Reshaping a minibinder for a bacterial S24/S26 peptidase domain

The surface our binder covers is a patch of strands and loops, with exposed hydrophobic side chains, a pair of tryptophans and a scattering of charges. It belongs to a bacterial protein containing a peptidase S24/S26A/S26B/S26C domain, and the 65-residue binder meets it mainly with its second and third helices.

Here is the target: MLDMRTLQGFEARRPLALPLLGSRAVAGFPSPADDHMERRLDLNEHVVRNPISTFFLRVDGDSMSGAGILTGDLIVVDKSLSARAGTIVVAEVGGEFTVKHLERDTAGAWSLRADSPRWPGWSLPFTPECRIWGTVVAVVRRC

And here is the starting binder: MTIDEEIDEAERRLRALRERYPGPSDDARRLFKIIRQLRRRGAPDAELRELIAQLHRMADFVEAQ

Every structure, and every gain, loss or tie, is a computational estimate rather than a measurement. Each design is built on the best one so far, which we call the reference, and compared with it. All substitutions are in the binder.

We begin with K33R and Q54E. K33 forms a salt bridge with target E96 and both touches and hydrogen-bonds to G94, while Q54 hydrogen-bonds to the backbone of target S123. On this prediction, the pair would make binding much weaker. No reliable bound arrangement emerges. Glutamate may lack a hydrogen-bond donor that the backbone needs, but we cannot separate its effect from the arginine's.

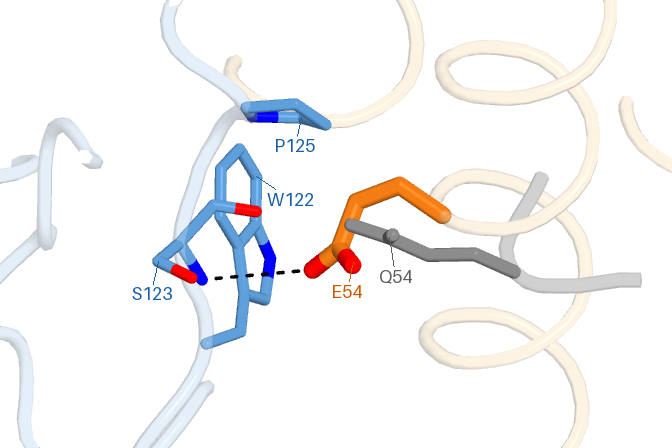
Q54E near target W122, S123 and P125, with the old side chain gray, the new one orange and target residues blue, as in all the close-ups. Dashes in these pictures mark polar contacts in a single prediction; the text counts only contacts that most of the models share.

Next come I34R and R41Q. I34 rests against target V93, P125 and T127, and R41 pairs with target E129. Carrying both, the binder is predicted to bind far worse than the reference. The model cannot place it with confidence. Plausibly, a charge is unwelcome in that largely nonpolar spot, and losing the salt bridge adds to the cost.

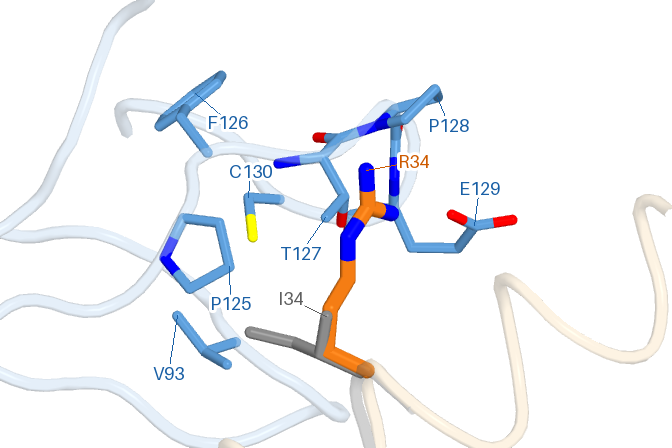
I34R, overlaid on the earlier design's pose, near target V93, P125, T127 and C130.

Now take L31N with Q65R. L31 lies against target L124 and P125, whereas the terminal Q65 only grazes target R118. The pair is worth a look, because it sharply impairs predicted binding. There is no trustworthy complex to inspect. Asparagine may leave a hydrophobic surface poorly covered, and the new arginine may repel R118.

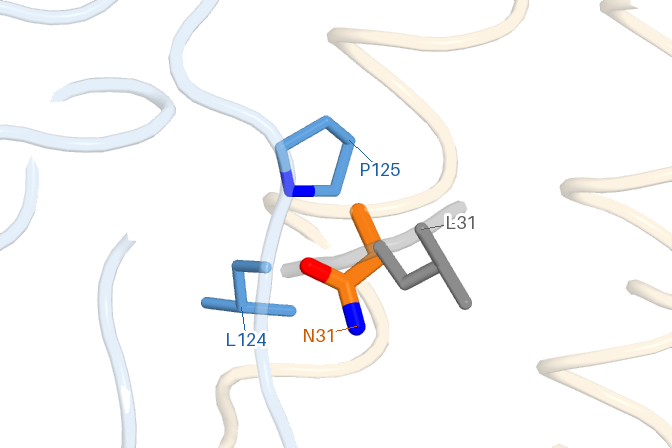
L31N, overlaid on the earlier design's pose, beside target L124 and P125.

Q65Y changes that lightly touching last residue alone. Think of it as a neutral substitution for predicted binding. The tyrosine does settle against target R118, but a contact at the end of the chain apparently adds little. We keep the starting design.

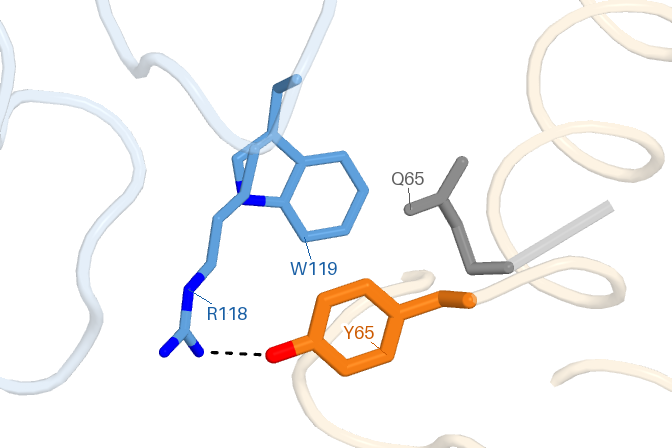
Q65Y beside target R118 and W119.

K33T and Q54N shorten the residues that reach target G94 and E96 and the S123 backbone. On this prediction, they would make binding weaker. Threonine only brushes G94, asparagine only brushes S123, and binder R30 loses contact with target V93. Both new side chains seem too short to keep the old interactions or offer a replacement.

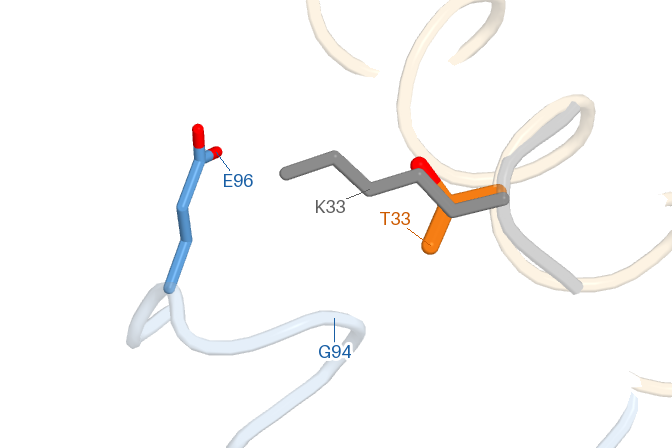
K33T beside target G94 and E96.

Q37Y replaces a glutamine that leans on target E129. Carrying it, the binder is expected to bind about as well as the reference. The ring spreads over target T127, P128 and E129, but binder R41 loses its salt bridge to E129. Gain and loss may cancel, and the reference stays.

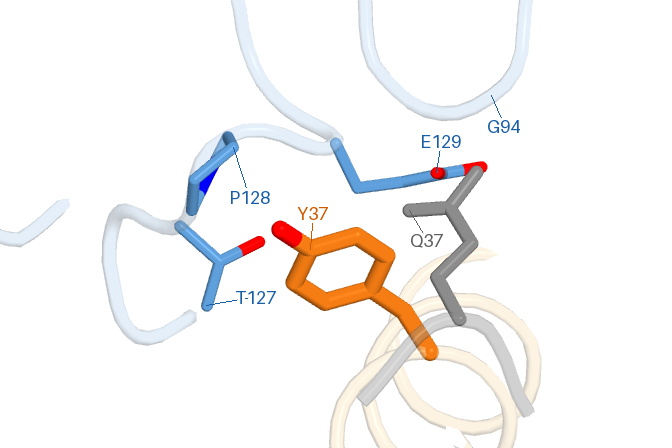
Q37Y near target T127, P128 and E129.

One turn along the helix, L38F enlarges a leucine that touches target T127. It is worth a look, because by itself it severely impairs modelled binding. No convincing pose is found, so we can only infer that the rigid ring is too bulky for the space leucine occupies.

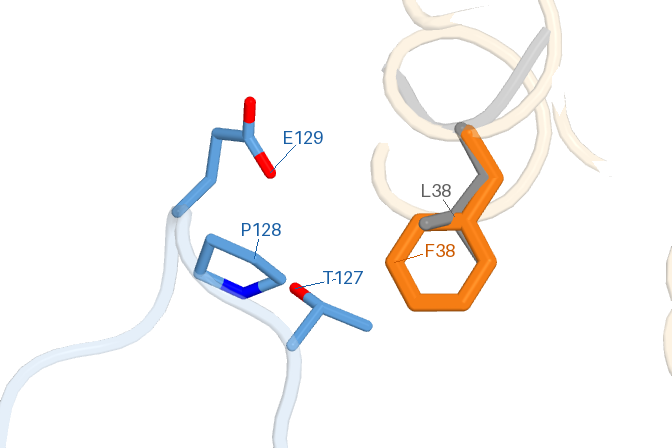
L38F, overlaid on the earlier design's pose, near target T127, P128 and E129.

D27E and L31V both preserve chemical character. D27 forms a salt bridge with target K100, and L31 covers target L124 and P125. Think of the pair as a large downgrade to predicted binding. The binder's placement becomes uncertain. Length and shape seem to matter here as well as chemistry, though either substitution could be responsible.

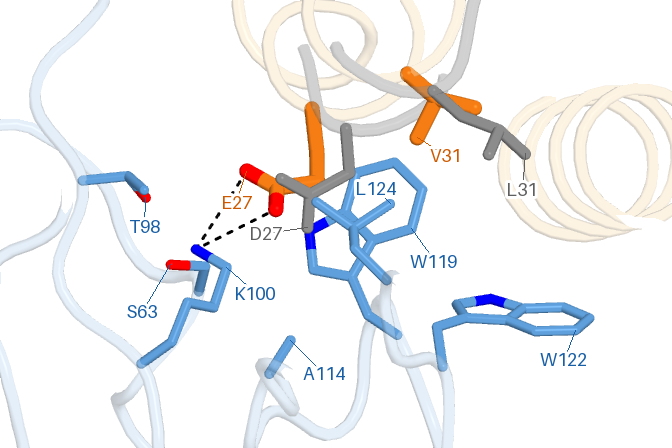
D27E and L31V with target residues including K100, W122 and L124.

K33I removes the lysine's salt bridge to target E96 and its hydrogen bond to the G94 backbone. On this prediction, it would make binding stronger. Isoleucine simply sits against G94. Exposed polar bonds compete with water and can be worth little, so a substantial nonpolar side chain may serve better than lysine, or than the smaller threonine. This design becomes the reference.

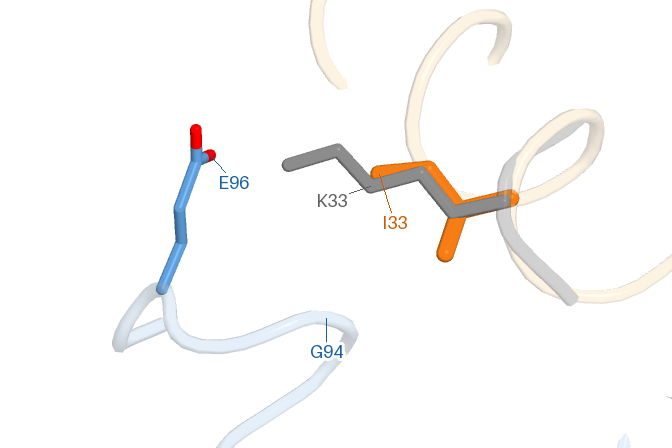
K33I beside target G94 and E96.

On the third helix we have E47R and F61E. E47 has no lasting target contact, while F61 nestles against target W119, P120 and W122. Carrying both, the binder is predicted to bind better than the reference. R47 just reaches target P125, E61 hydrogen-bonds to W122, and binder D27 now touches W122 too. A well-placed polar bond may make up for the lost ring, although the credit belongs to the pair. We carry both forward.

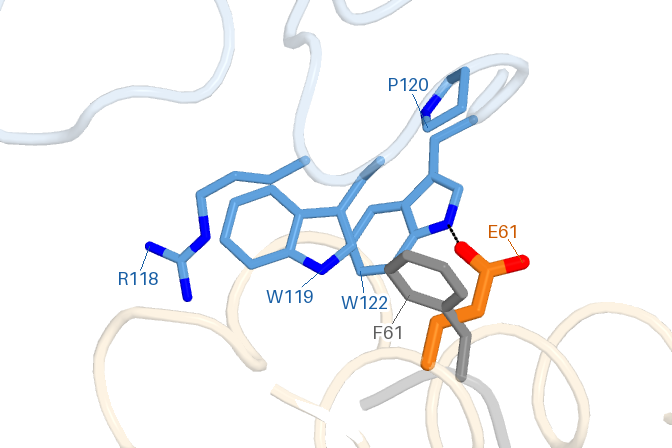
F61E among target R118, W119, P120 and W122.

D27I changes the aspartate that pairs with target K100 and now touches W122. It is worth a look, because it greatly impairs predicted binding. Isoleucine contacts target W122 and L124, but the salt bridge is gone. Other contacts shuffle, with binder R30 leaving target V93 and I33 leaving G94. Unlike the salt bridge at position 33, this one appears hard to replace with nonpolar contact.

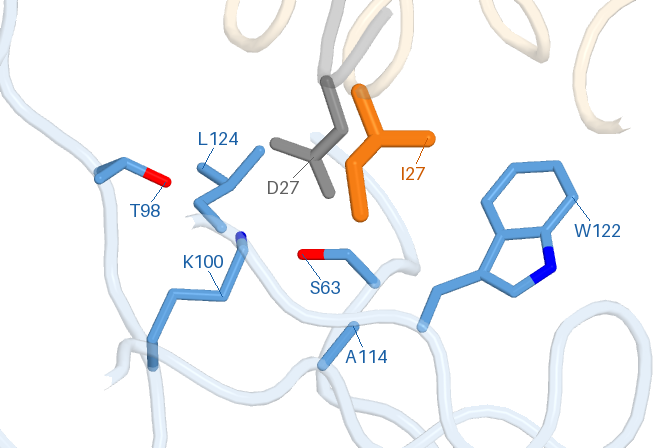
D27I near target K100, W122 and L124.

Next are R30L and Q54R. R30 lies across target V93, T98 and L124, with its positive charge close to that of K100, and Q54 bonds to the target S123 backbone. Think of the pair as an upgrade to predicted binding. L30 keeps those nonpolar contacts and adds target M1 and E96, R54 preserves the backbone bond, and binder I33 shifts from G94 to V93. Better packing and relief of charge repulsion are likely reasons, though neither substitution is tested alone. This is our new reference.

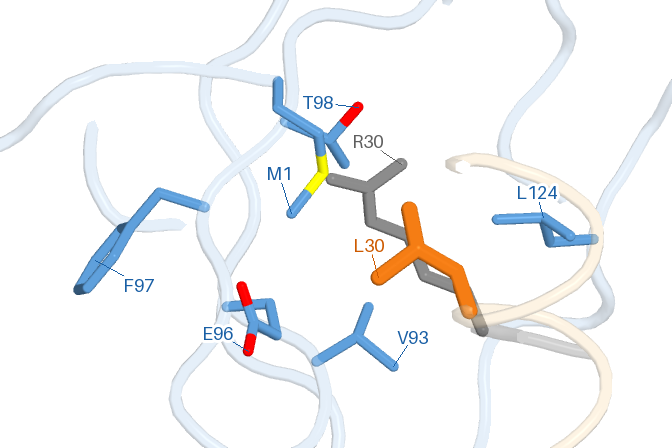
R30L among target M1, V93, E96, T98 and L124.

L30N alters just that leucine, which spans target M1, V93, E96, T98 and L124. On this prediction, it would make binding much weaker. Asparagine retains only V93, and farther away binder E61, V62 and Q65 lose interactions with the target tryptophans. The similar size but different polarity suggests that hydrophobic contact here helps seat the whole binder.

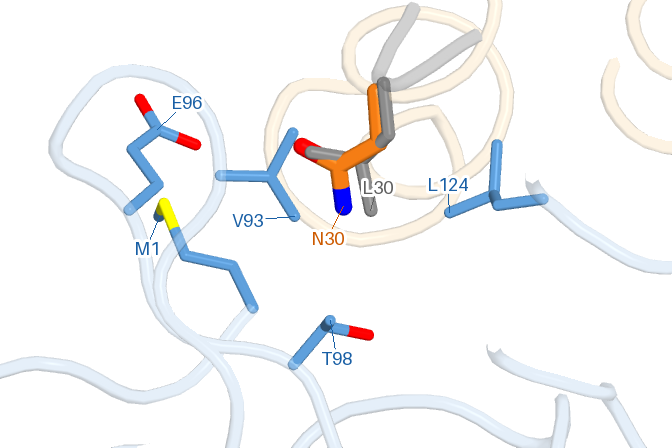
L30N among target M1, V93, E96, T98 and L124.

L30V shortens the same leucine, and its companion L51E puts a charge on a residue touching target P125. Carrying both, the binder is expected to bind worse than the reference. Valine reaches only target V93 and L124. E51 still touches P125, but binder R54 loses its backbone bond. Reduced reach at position 30 could explain this, as could a charge against the proline.

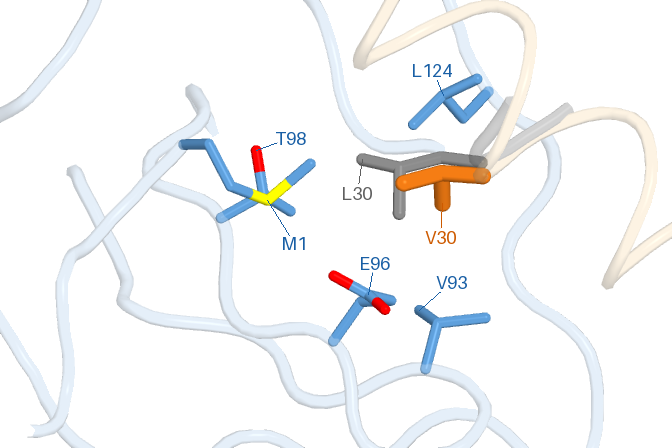
L30V among target M1, V93, E96, T98 and L124.

Now consider R29N and I34A. R29 forms a salt bridge with target E96, and I34 at this stage contacts target V93, L124, P125 and C130. The pair is worth a look, because it markedly impairs computed binding. N29 makes no steady contact, A34 keeps only L124, and several interactions with the target tryptophans disappear. Probably the binder misses both the charge pair and isoleucine's bulk, in unknown proportions.

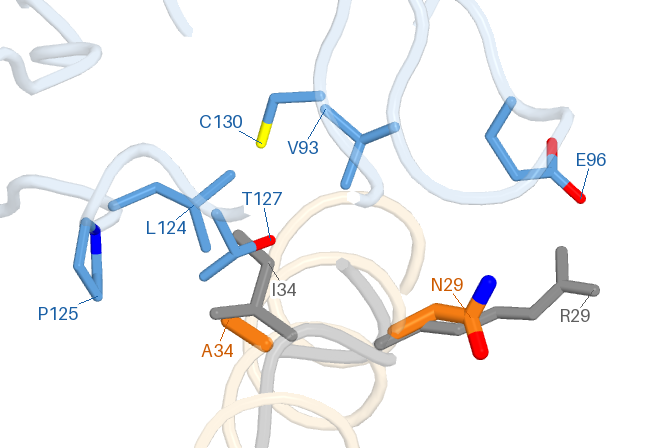
I34A and R29N near target V93, E96, L124, P125 and C130.

I33A and I34Y shrink the residue on target V93 and enlarge its neighbor on V93, L124, P125 and C130. Think of them as a large downgrade to predicted binding. A33 touches target G94 and E96, while Y34 gains T127 and a hydrogen bond to the P125 backbone but leaves C130. Binder L30 and L31 both lose contacts, suggesting that the helix is nudged out of place.

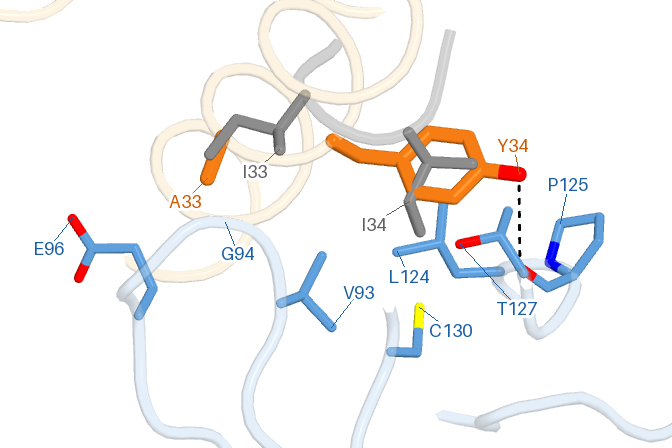
I34Y and I33A near target V93, G94, E96, L124, P125 and C130.

R41Q comes with E61K. R41 touches target P128 and pairs with E129, while E61 touches target W119 and hydrogen-bonds to W122. On this prediction, the substitutions would make binding weaker. Q41 trades the salt bridge for a hydrogen bond, K61 bonds to the target R118 backbone instead of W122, and binder V62 and Q65 each lose a tryptophan contact. The replacement bonds seem to be worth less than what is given up.

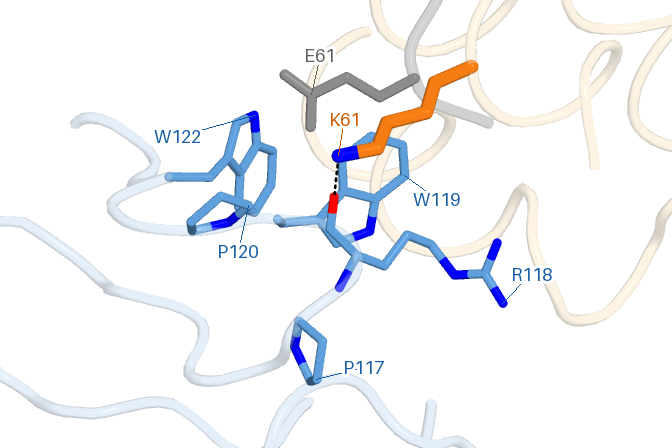
E61K near target R118, W119, P120 and W122.

Then we have L31V and Q65I, at residues now resting on target L124 and W119 respectively. Carrying both, the binder is predicted to bind far worse than the reference. V31 touches target L124 and W122, and I65 moves to R118, while binder E61 loses both tryptophans and V62 loses W122. Valine's branching may disturb the helix or its seating, but this substitution is never isolated.

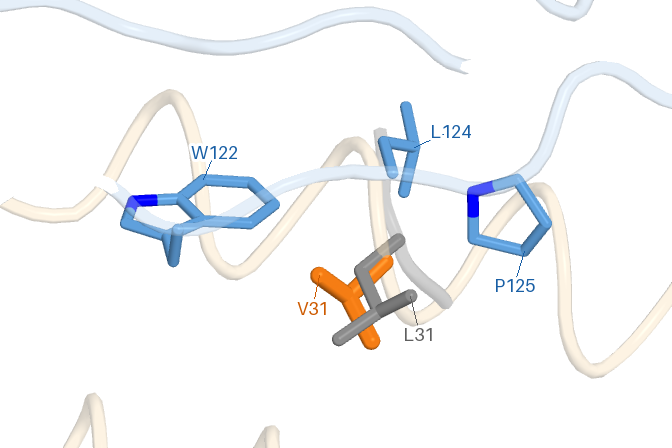
L31V beside target W122, L124 and P125.

The best design overall therefore carries R30L, K33I, E47R, Q54R and F61E. It has a confidently modelled interface and is predicted to bind far better than the starting binder.

Its sequence is: MTIDEEIDEAERRLRALRERYPGPSDDARLLFIIIRQLRRRGAPDARLRELIARLHRMADEVEAQ

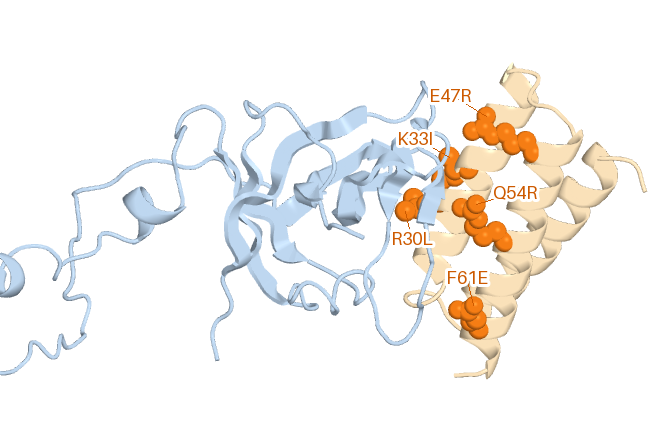
The final complex, with the target pale blue, the binder pale orange and side chains that differ from the start as orange spheres.

So what does this target want? The predictions favor a hydrophobic center on the binder's second helix: leucines at 30 and 31 and isoleucine at 34 over target V93, L124 and P125, flanked by isoleucine at 33 and leucine at 38. Around it, they favor aspartate at 27 for target K100, and arginines at 29 and 41 for target E96 and E129.

On the third helix, they favor keeping leucine at 51 against target P125, a long hydrogen-bond donor at 54 for the S123 backbone, and glutamate at 61 for W122, with M58 and V62 also meeting the tryptophans. Positions 37 and 65 accept tyrosine without predicted gain.

The predictions argue against polar or shortened side chains at 30, 31 and 34, aromatic bulk at 34 or 38, and giving up the charge at 27. Much of this rests on paired substitutions, and the clearest single-position evidence concerns 27, 30, 33 and 38.